# Designing a minibinder against protein Rrf2

The target is protein Rrf2 from Thermodesulfobacteriota: MKLSTRSRYGVRLILDLALHGHEGPVRLGVVAQRQGIGIKYLEQIIIPLKKANYVASVRGPKGGHMLTRPSEEITVGEIVKLMEGGLRLTRCINYPGECQRSDQCVTRILWKEATEAIHERLDSITFKELMNRSSSWDTPKACGLESEKP

The starting binder is a 64-residue minibinder: GDEDEDEDIMMMLLLLLVYFEKARKAGDKEGVERIKRYFEAFKAKHGDRLREMFEFFEFLLSVD

Predicted structure:
């Protein structure tokens, strides 16, 4: 069980803009450096965020990227859903017809309930709440949002 | 085998998550704290296995 790479990086990109956007637009290269994420990968994931109007670009020498909404109005669950990577638990939950063992019915119900609980939890977490915990997040591996190498 | 142990650990983590969410939604602060304590003990015993899953679960528990 884990978030996809796209979902994790999407969350970390939004969080970085929330933390540092009060000083004006943030350059994507600066986000890449702070987060330890490849700049080319961030360029890929910012596109759907801009299309969905979570991020706006500002041109010019002081340009960069900024949030279009307050951090308290954006949930982790929204970003995870937008990134299309979602949460993957088992094949049985995502593809019910592929489970053929009789004892898997009870296990499948638990996996389904756990998946729903995770989504409900992510939908209840705003980026303002993540910002309040960011000092404990200076080490990403402790929060389950650790980056994967490209 | 190791795959069987990982499945058992994963099933326990899923059960903990389901009960955590039920306690959290019900406002059962004592229940939430019991589940957090169980999780920490479980992590201490098994946390070298399924590290990403333990880290993700820890994040879900810690954002309160």
């Amino acid at each position: 069980m884990k978030l996809s790479t796209r979902s994790r990086y999407g969350v970390r990109l939004i969080l970085d803009l929330a933390l540092h956007g009060h000083e004006g637009p943030v350059r994507l290269g600066v986000v890449a450096q702070r987060q330890g994420i490849g700049i080319k990968y961030l360029e890929q994931i910012i596109i759907p965020l801009k299309k969905a109007n979570y991020v706006a670009s500002v041109r010019g020498p002081k340009g960069g990227h900024m949030l279009t909404r307050p951090s308290e109005e954006i949930t982790v669950g929204e970003i995870v859903k937008l990134m299309e990577g979602g949460l993957r638990l088992t094949r049985c939950i995502n593809y019910p017809g592929e489970c053929q063992r009789s004892d898997q019915c009870v296990t499948r119900i638990l996996w389904k309930e756990a998946t729903e609980a995770i989504h409900e939890r992510l939908d209840s977490i705003t980026f303002k709440e993540l910002m309040n915990r960011s000092s404990s997040w200076d080490t990403p591996k402790a929060c389950g949002l650790e980056s994967e190498k490209p | 085998g190791d795959e069987d142990e990982d499945e058992d650990i994963m099933m326990m983590l899923l059960l903990l998550l389901v009960y955590f969410e039920k306690a959290r939604k019900a406002g059962d602060k004592e229940g939430v704290e019991r589940i957090k304590r169980y999780f920490e003990a479980f992590k201490a015993k098994h946390g070298d296995r399924l590290r990403e899953m333990f880290e993700f679960f820890e994040f879900l528990l810690s954002v309160d």

All structures and binding effects described here are computed predictions, not laboratory measurements.

The first design makes Leu14Tyr/Leu15Arg in the binder's first helix. Leu14 rests against target Met1, Leu110, Trp111 and Ala114, while Leu15 only grazes target Leu110. The predicted outcome is no real change in binding, so the starting design stays. Tyr14 trades target Trp111 for Leu89, and Arg15 leans on target Leu110. Binder Leu17 gains target Ala117, but binder Met10 loses target Trp111, so gains and losses may cancel.

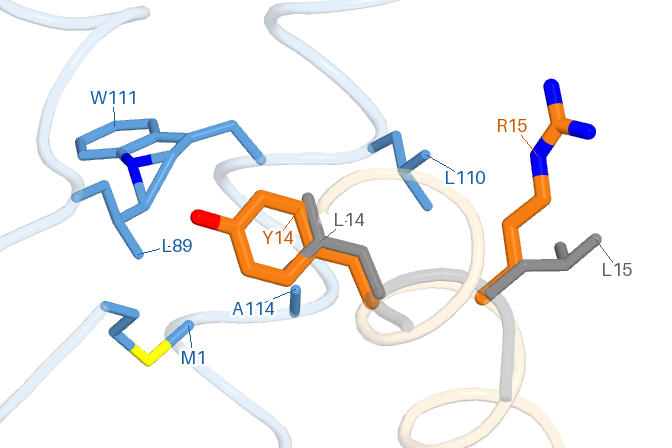
Leu14Tyr/Leu15Arg beside target Met1, Leu89, Leu110, Trp111 and Ala114, with old side chains in gray, new ones in orange and target residues in blue. Each close-up shows one of several predicted models, with close polar atoms joined by dashes; the discussion ignores those that don't recur across predictions.

Next comes Val18Thr/Val63Ile. Val18, in the first helix, touches target Glu113 and Ala114, and Val63, in the binder's tail, touches target Ile125 and Arg133. In this variant the predicted bond with the target is weaker than in the starting design, and the pair is dropped. No reliable bound arrangement emerges. Threonine puts a hydroxyl where a methyl group was, which could be costly, but either substitution may be responsible.

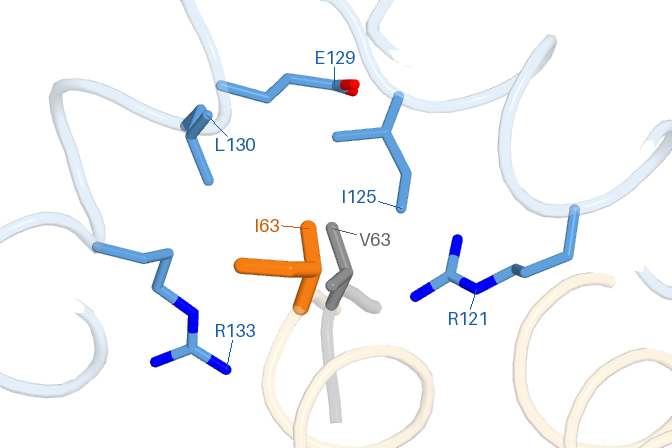
Val63Ile with target Arg121, Ile125, Glu129, Leu130 and Arg133.

Leu14Phe changes only the leucine lying among target Met1, Leu110, Trp111 and Ala114. Applied to the starting design, it is predicted to disfavor binding, and leucine stays. The binder's placement becomes uncertain. Ring size alone is a poor explanation, since tyrosine was tolerated here alongside Arg15. Tyrosine's hydroxyl or that accompanying substitution may have made the difference.

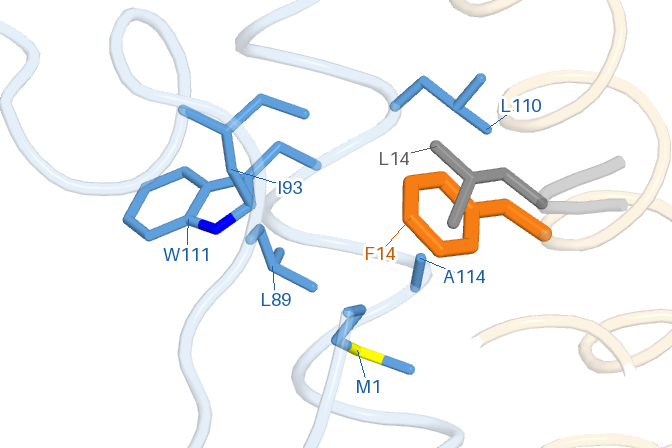
Leu14Phe among target Met1, Leu89, Ile93, Leu110, Trp111 and Ala114.

In the binder's third helix, Phe59Val replaces a ring that contacts target Ile125, Leu130 and Trp137. Predicted binding deteriorates, and the starting design remains the best so far. The complex is too uncertain for its contacts to be read. Valine is probably too short to cover this hydrophobic patch, and its branching next to the backbone is also less favorable in a helix.

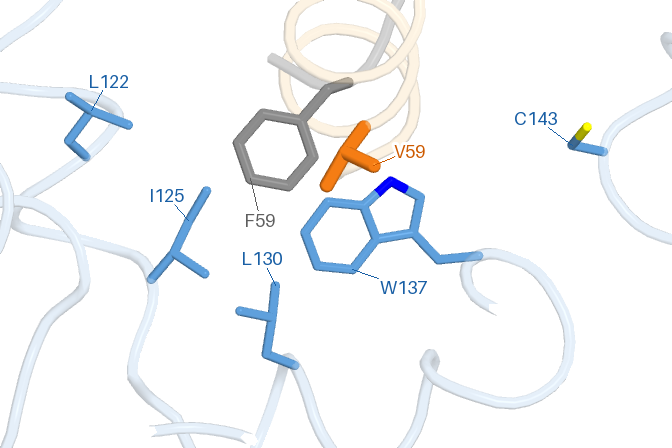
Val in place of binder Phe59, near target Leu122, Ile125, Leu130 and Trp137.

Asp64Gln alters the binder's last residue, which forms a salt bridge with target Arg121. In silico, it should raise affinity for the target, and it becomes part of the best design so far. Gln64 only brushes target Arg121 and Glu129. Binder Glu21 gains contact with target Glu120, while binder Ser62 loses a hydrogen bond to target Arg133. These contacts do not readily explain the gain, though an exposed salt bridge is often worth little.

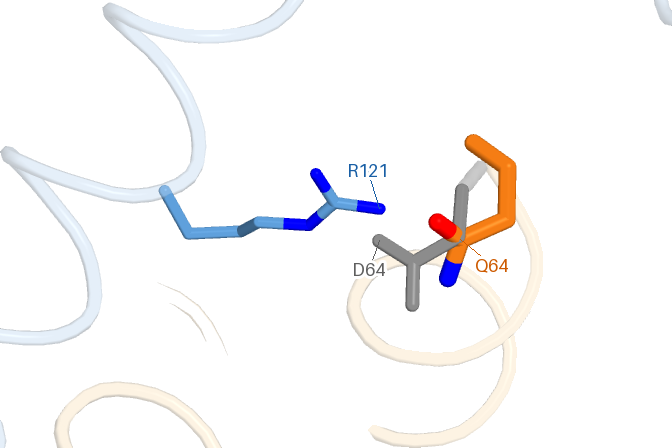
Asp64Gln next to target Arg121.

The following design carries Arg24Gln/Met53Leu. Arg24, in the first helix, lies against target Arg121 despite their shared positive charge, and Met53, in the third, touches target Met1. Relative to the best design so far, the pair is predicted to make a far poorer binder and is discarded. There is no trustworthy model of the complex. Any relief of charge repulsion seems to be outweighed, perhaps by losing the reach of arginine or the flexibility of methionine.

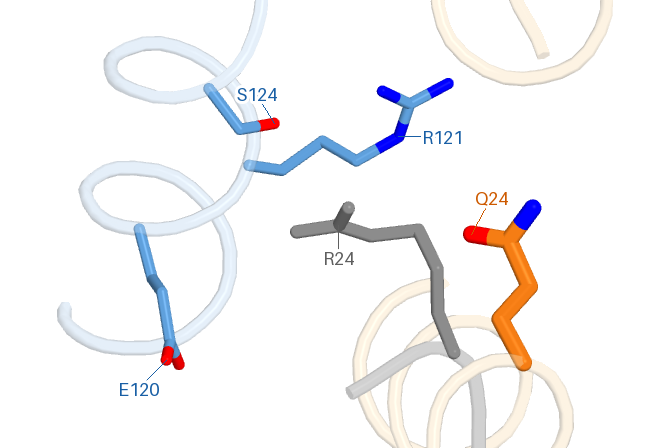
Arg24Gln with target Glu120, Arg121 and Ser124.

Val18Ile/Val63Phe changes the valine beside target Glu113 and Ala114 and the tail valine, which now touches target Ile125 and hydrogen-bonds through the backbone with target Arg121. The computed outcome is a gain in binding, and both substitutions are carried forward. Ile18 adds target Leu110, although binder Met11 loses target Thr107. Phe63 keeps the valine's contacts and spreads onto target Glu129, Leu130 and Arg133. Fuller coverage of the surface probably helps, but this design cannot divide the credit.

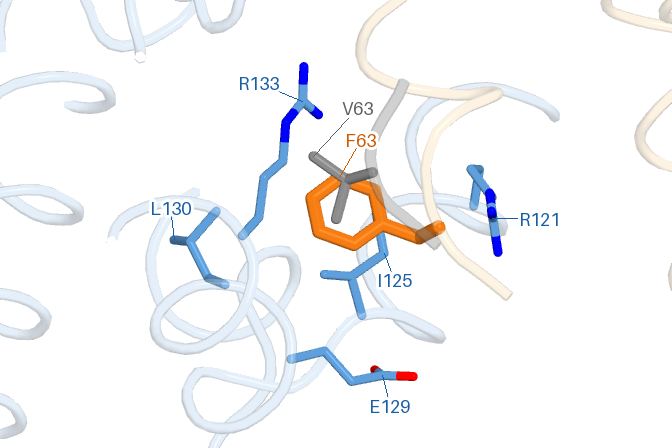
Val63Phe among target Arg121, Ile125, Glu129, Leu130 and Arg133.

Leu15Ser/Leu60Phe follows. Leu15 now rests on target Leu110. Leu60, in the third helix, nestles among target Ile118, Arg121 and Leu122, with a backbone hydrogen bond to Arg121. The variant's modelled bond with the target is much weaker than that of the best design so far, so both leucines stay. The prediction settles on no clear binding position. Phenylalanine may fit poorly in a leucine-shaped site, or serine may cost packing and helix stability.

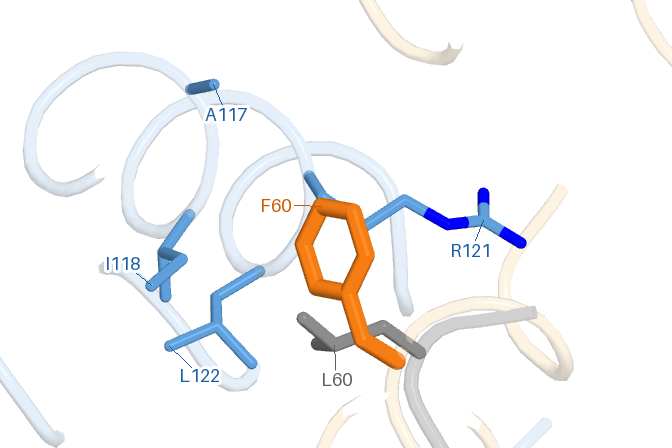
Leu60Phe, laid onto the earlier design's pose, with target Ala117, Ile118, Arg121 and Leu122.

Another design combines Ile18Met/Glu52Gln. Ile18 contacts target Leu110, Glu113 and Ala114, while Glu52, in the third helix, makes only glancing contact with target Met1 and Lys2. The pair is predicted to disfavor binding strongly and is set aside. Met18 loses target Ala114, Gln52 lies against target Glu148 instead, and binder Arg24 no longer rests on target Arg121. Looser packing at position 18 and the loss of a negative charge near target Lys2 are both plausible causes.

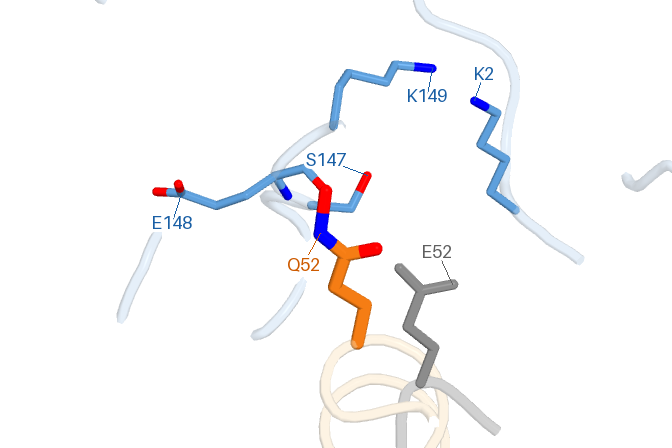
Glu52Gln with target Lys2, Ser147, Glu148 and Lys149.

Phe63Val returns the tail position to valine, removing the ring that spans target Ile125, Glu129, Leu130 and Arg133. Predicted binding falls sharply against the best design so far, and Phe63 is retained. The binder no longer has a well-defined place on the target. Because Ile18 is still present, this design isolates position 63 and suggests that the ring's broad coverage matters a great deal in this background.

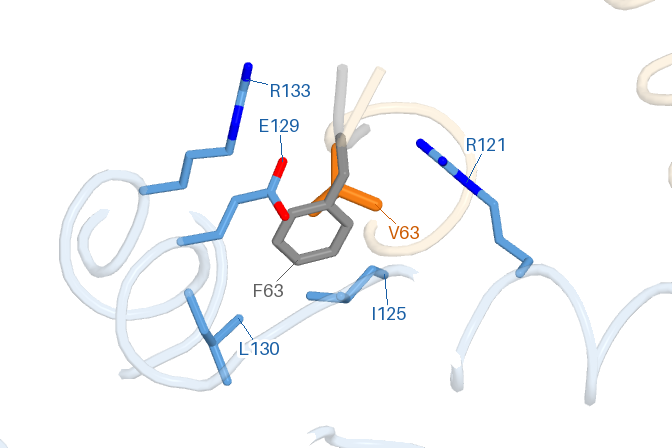
Phe63Val near target Arg121, Ile125, Glu129, Leu130 and Arg133.

Glu21Asn changes a first-helix residue that touches target Ala117, Glu120 and Arg121, with its negative charge close to that of Glu120. In the model, the substitution should raise affinity, and it joins the best design so far. Asn21 still touches target Glu120 and forms a hydrogen bond to the backbone of target Ala117. The shorter, neutral amide probably helps by removing repulsion while supplying a hydrogen-bond donor.

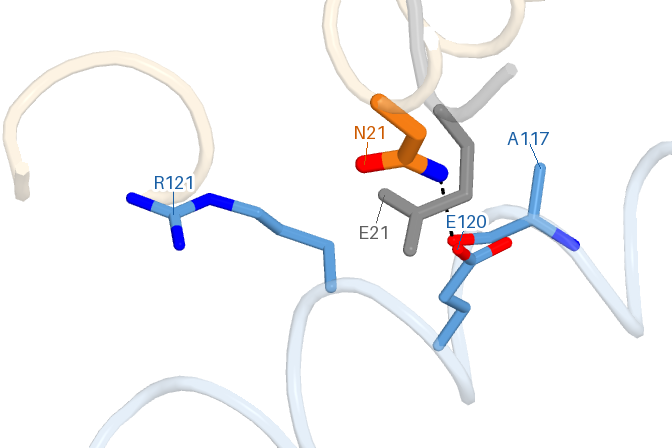
Glu21Asn beside target Ala117, Glu120 and Arg121.

Phe59Trp enlarges a ring whose steady contact at this stage is target Leu130. The result is predicted to be an equivalent binder, so phenylalanine stays. Trp59 also reaches target Leu122, Cys143 and Leu145 and hydrogen-bonds to the backbone of Cys143, while binder Phe56 picks up target Met1. The extra contacts bring no evident benefit. Taken with the valine result, this suggests that the site needs a large side chain and that phenylalanine is large enough.

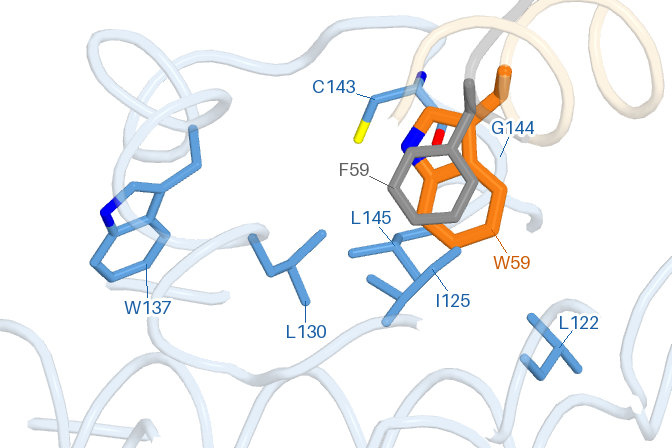
Phe59Trp with target Leu122, Ile125, Leu130, Trp137, Cys143 and Leu145.

In Arg24Asn/Leu60Gln, the residues replaced are the arginine against target Arg121 and the leucine among target Ile118, Arg121 and Leu122. The predicted outcome is a large loss of binding, and neither is kept. The modelled complex is unreliable. Burying a polar amide in a hydrophobic site is a likely cost at position 60. However, both positions have also changed in earlier pairs with large predicted losses, and neither has been tested alone.

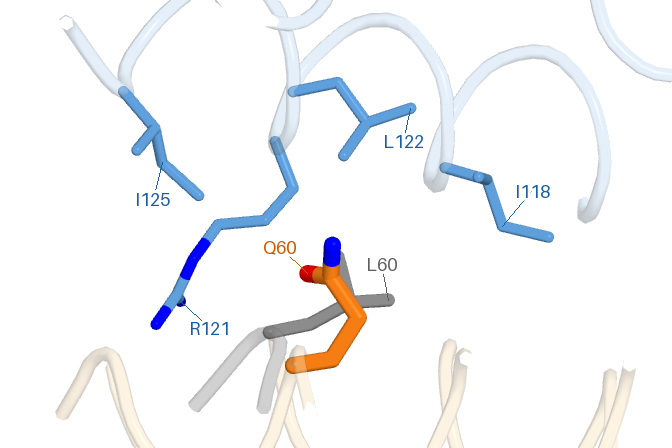
Leu60Gln among target Ile118, Arg121, Leu122 and Ile125.

Leu17Ile reshapes a first-helix side chain that touches target Ala117, Ile118 and Arg121. The variant's computed bond with the target is stronger, making it the best design so far. Ile17 keeps target Ile118 and exchanges the other contacts for target Ala114, while binder Phe57 now also meets Ile118. Leucine and isoleucine are the same size, so the gain probably comes from a shape that fits more snugly around target Ile118.

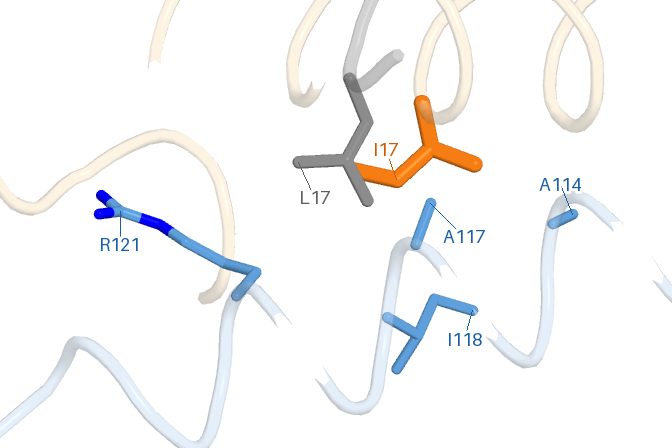
Leu17Ile with target Ala114, Ala117, Ile118 and Arg121.

Glu33Arg reverses a charge in the binder's second helix, at a residue with no lasting target contact. Applied to the best design so far, it is predicted to be binding-neutral and is not adopted. Arg33 also stays clear of the target, and the only new contact is between binder Phe56 and target Lys2. The position is probably too far from the interface for its charge to matter.

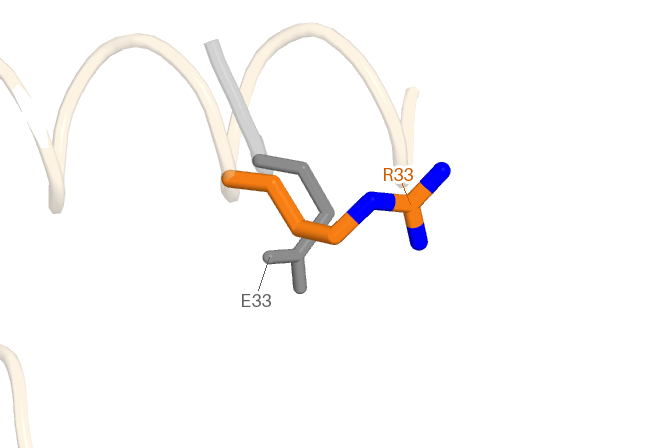
Glu33Arg, with no target residue close enough to be drawn.

Met10Tyr replaces a first-helix methionine that by now has no consistent contact with the target. Predicted binding holds steady, and methionine remains. Tyr10 skims target Met1, Leu89, Thr90 and Trp111, and binder Phe56 again meets target Lys2. Such light contact at the rim probably buries too little surface to help.

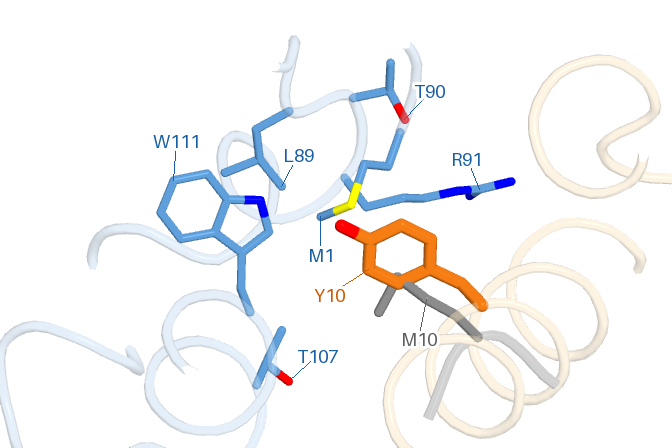
Met10Tyr near target Met1, Leu89, Thr90 and Trp111.

Glu7Lys/Ser62Val pairs changes near opposite ends of the binder. Glu7, in the first helix, has no regular target partner, while Ser62, at the end of the third helix, is again hydrogen-bonded to target Arg133. By computation, the pair should lower affinity greatly, and it is dropped. Lys7 finds no partner either, Val62 scarcely reaches target Arg133, and binder Gln64 loses a backbone hydrogen bond to target Arg121. Losing the serine hydroxyl may loosen the tail, though the charge reversal could also contribute.

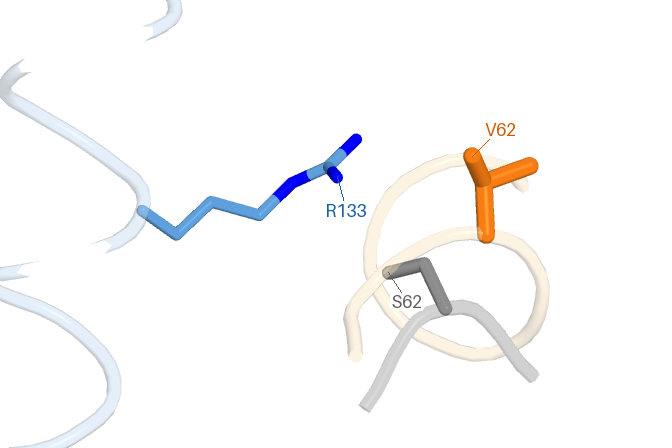
Ser62Val next to target Arg133.

Phe63Leu puts a smaller hydrophobic side chain in place of the ring lying across target Ile125, Glu129, Leu130 and Arg133. This is predicted to give a poorer binder than the best design so far, so Phe63 stays. Leu63 holds only target Ile125, and binder positions 63 and 64 both lose their backbone hydrogen bonds to target Arg121. Binder Phe56 gains target Lys2 and binder Phe59 gains target Ile125, apparently without compensating. As with valine, the side chain seems too small to anchor the tail.

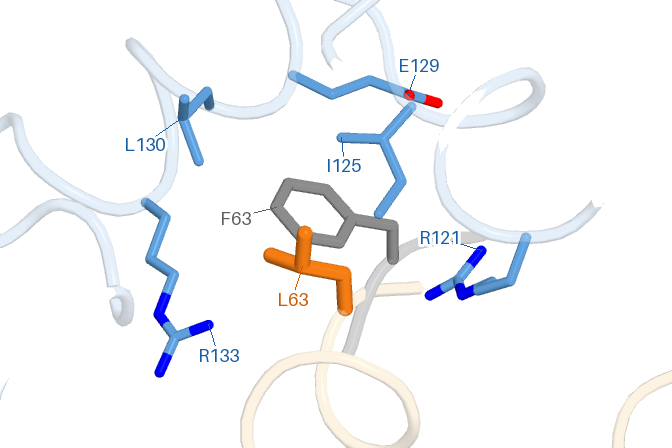
Phe63Leu with target Arg121, Ile125, Glu129, Leu130 and Arg133.

Phe56Leu trims a third-helix residue that contacts target Leu3, Leu87 and Ile118. The modelled outcome is no real change in binding, and phenylalanine is kept. Leu56 touches target Met1 instead, and binder Phe57 loses target Ile118. The contacts do not explain why these losses cost so little.

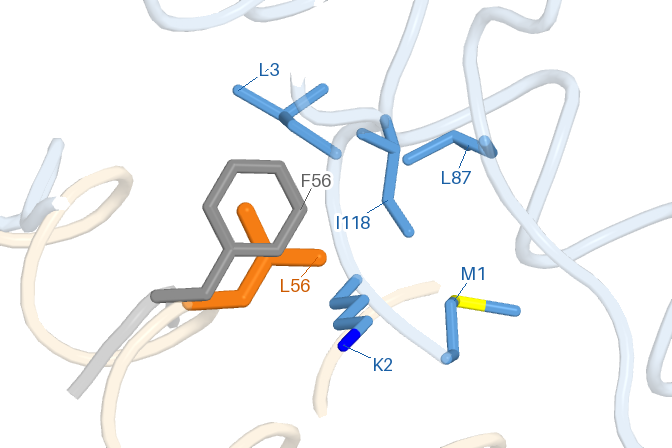
Phe56Leu among target Met1, Lys2, Leu3, Leu87 and Ile118.

The best design overall carries Leu17Ile/Val18Ile/Glu21Asn/Val63Phe/Asp64Gln. It is predicted to bind far better than the starting design, with a confidently modelled interface.

Its sequence is: GDEDEDEDIMMMLLLLIIYFNKARKAGDKEGVERIKRYFEAFKAKHGDRLREMFEFFEFLLSFQ

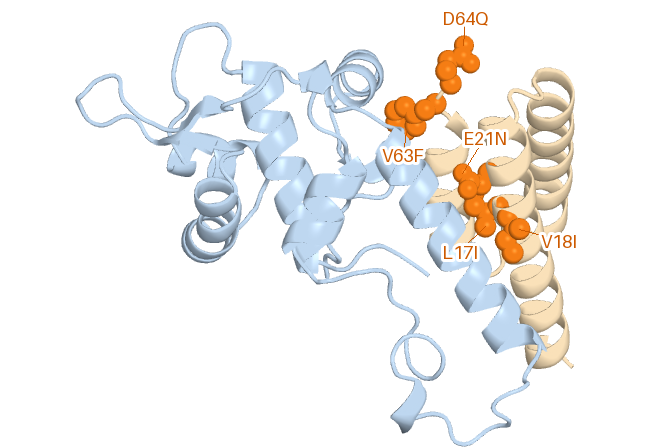
The whole final complex, with the target in pale blue, the binder in pale orange and the side chains that differ from the start as orange spheres.

The predictions favor a binder that lays well-fitted hydrophobic side chains along the target helix running through Leu110, Trp111, Ala114, Ile118 and Leu122. Binder Leu14, Ile17, Ile18 and Leu60 form this core, supported by Phe56 and Phe57. Isoleucine is preferred to leucine at position 17, while the evidence for Ile18 and Leu60 comes only from paired substitutions. Around target Ile125 and Leu130, the predictions favor aromatic rings, with phenylalanine at binder position 63 and phenylalanine or tryptophan at 59.

At the polar edge, they favor neutral amides at binder positions 21 and 64. In the final model, Asn21 hydrogen-bonds to target Glu120, Ser62 to target Arg133, and positions 60, 63 and 64 through the backbone to target Arg121. Binder Lys25 and Glu52 form salt bridges with target Glu120 and Lys2.

The predictions argue against smaller side chains at binder positions 59 and 63, phenylalanine alone at 14, and a negative charge at 21. Binder Arg24, Glu52, Met53, Leu60 and Ser62 are best left in place until tested singly, since every pair that changed one brought a large predicted loss. Extra bulk at position 10, a charge reversal at 33 and leucine at 56 offer no predicted gain.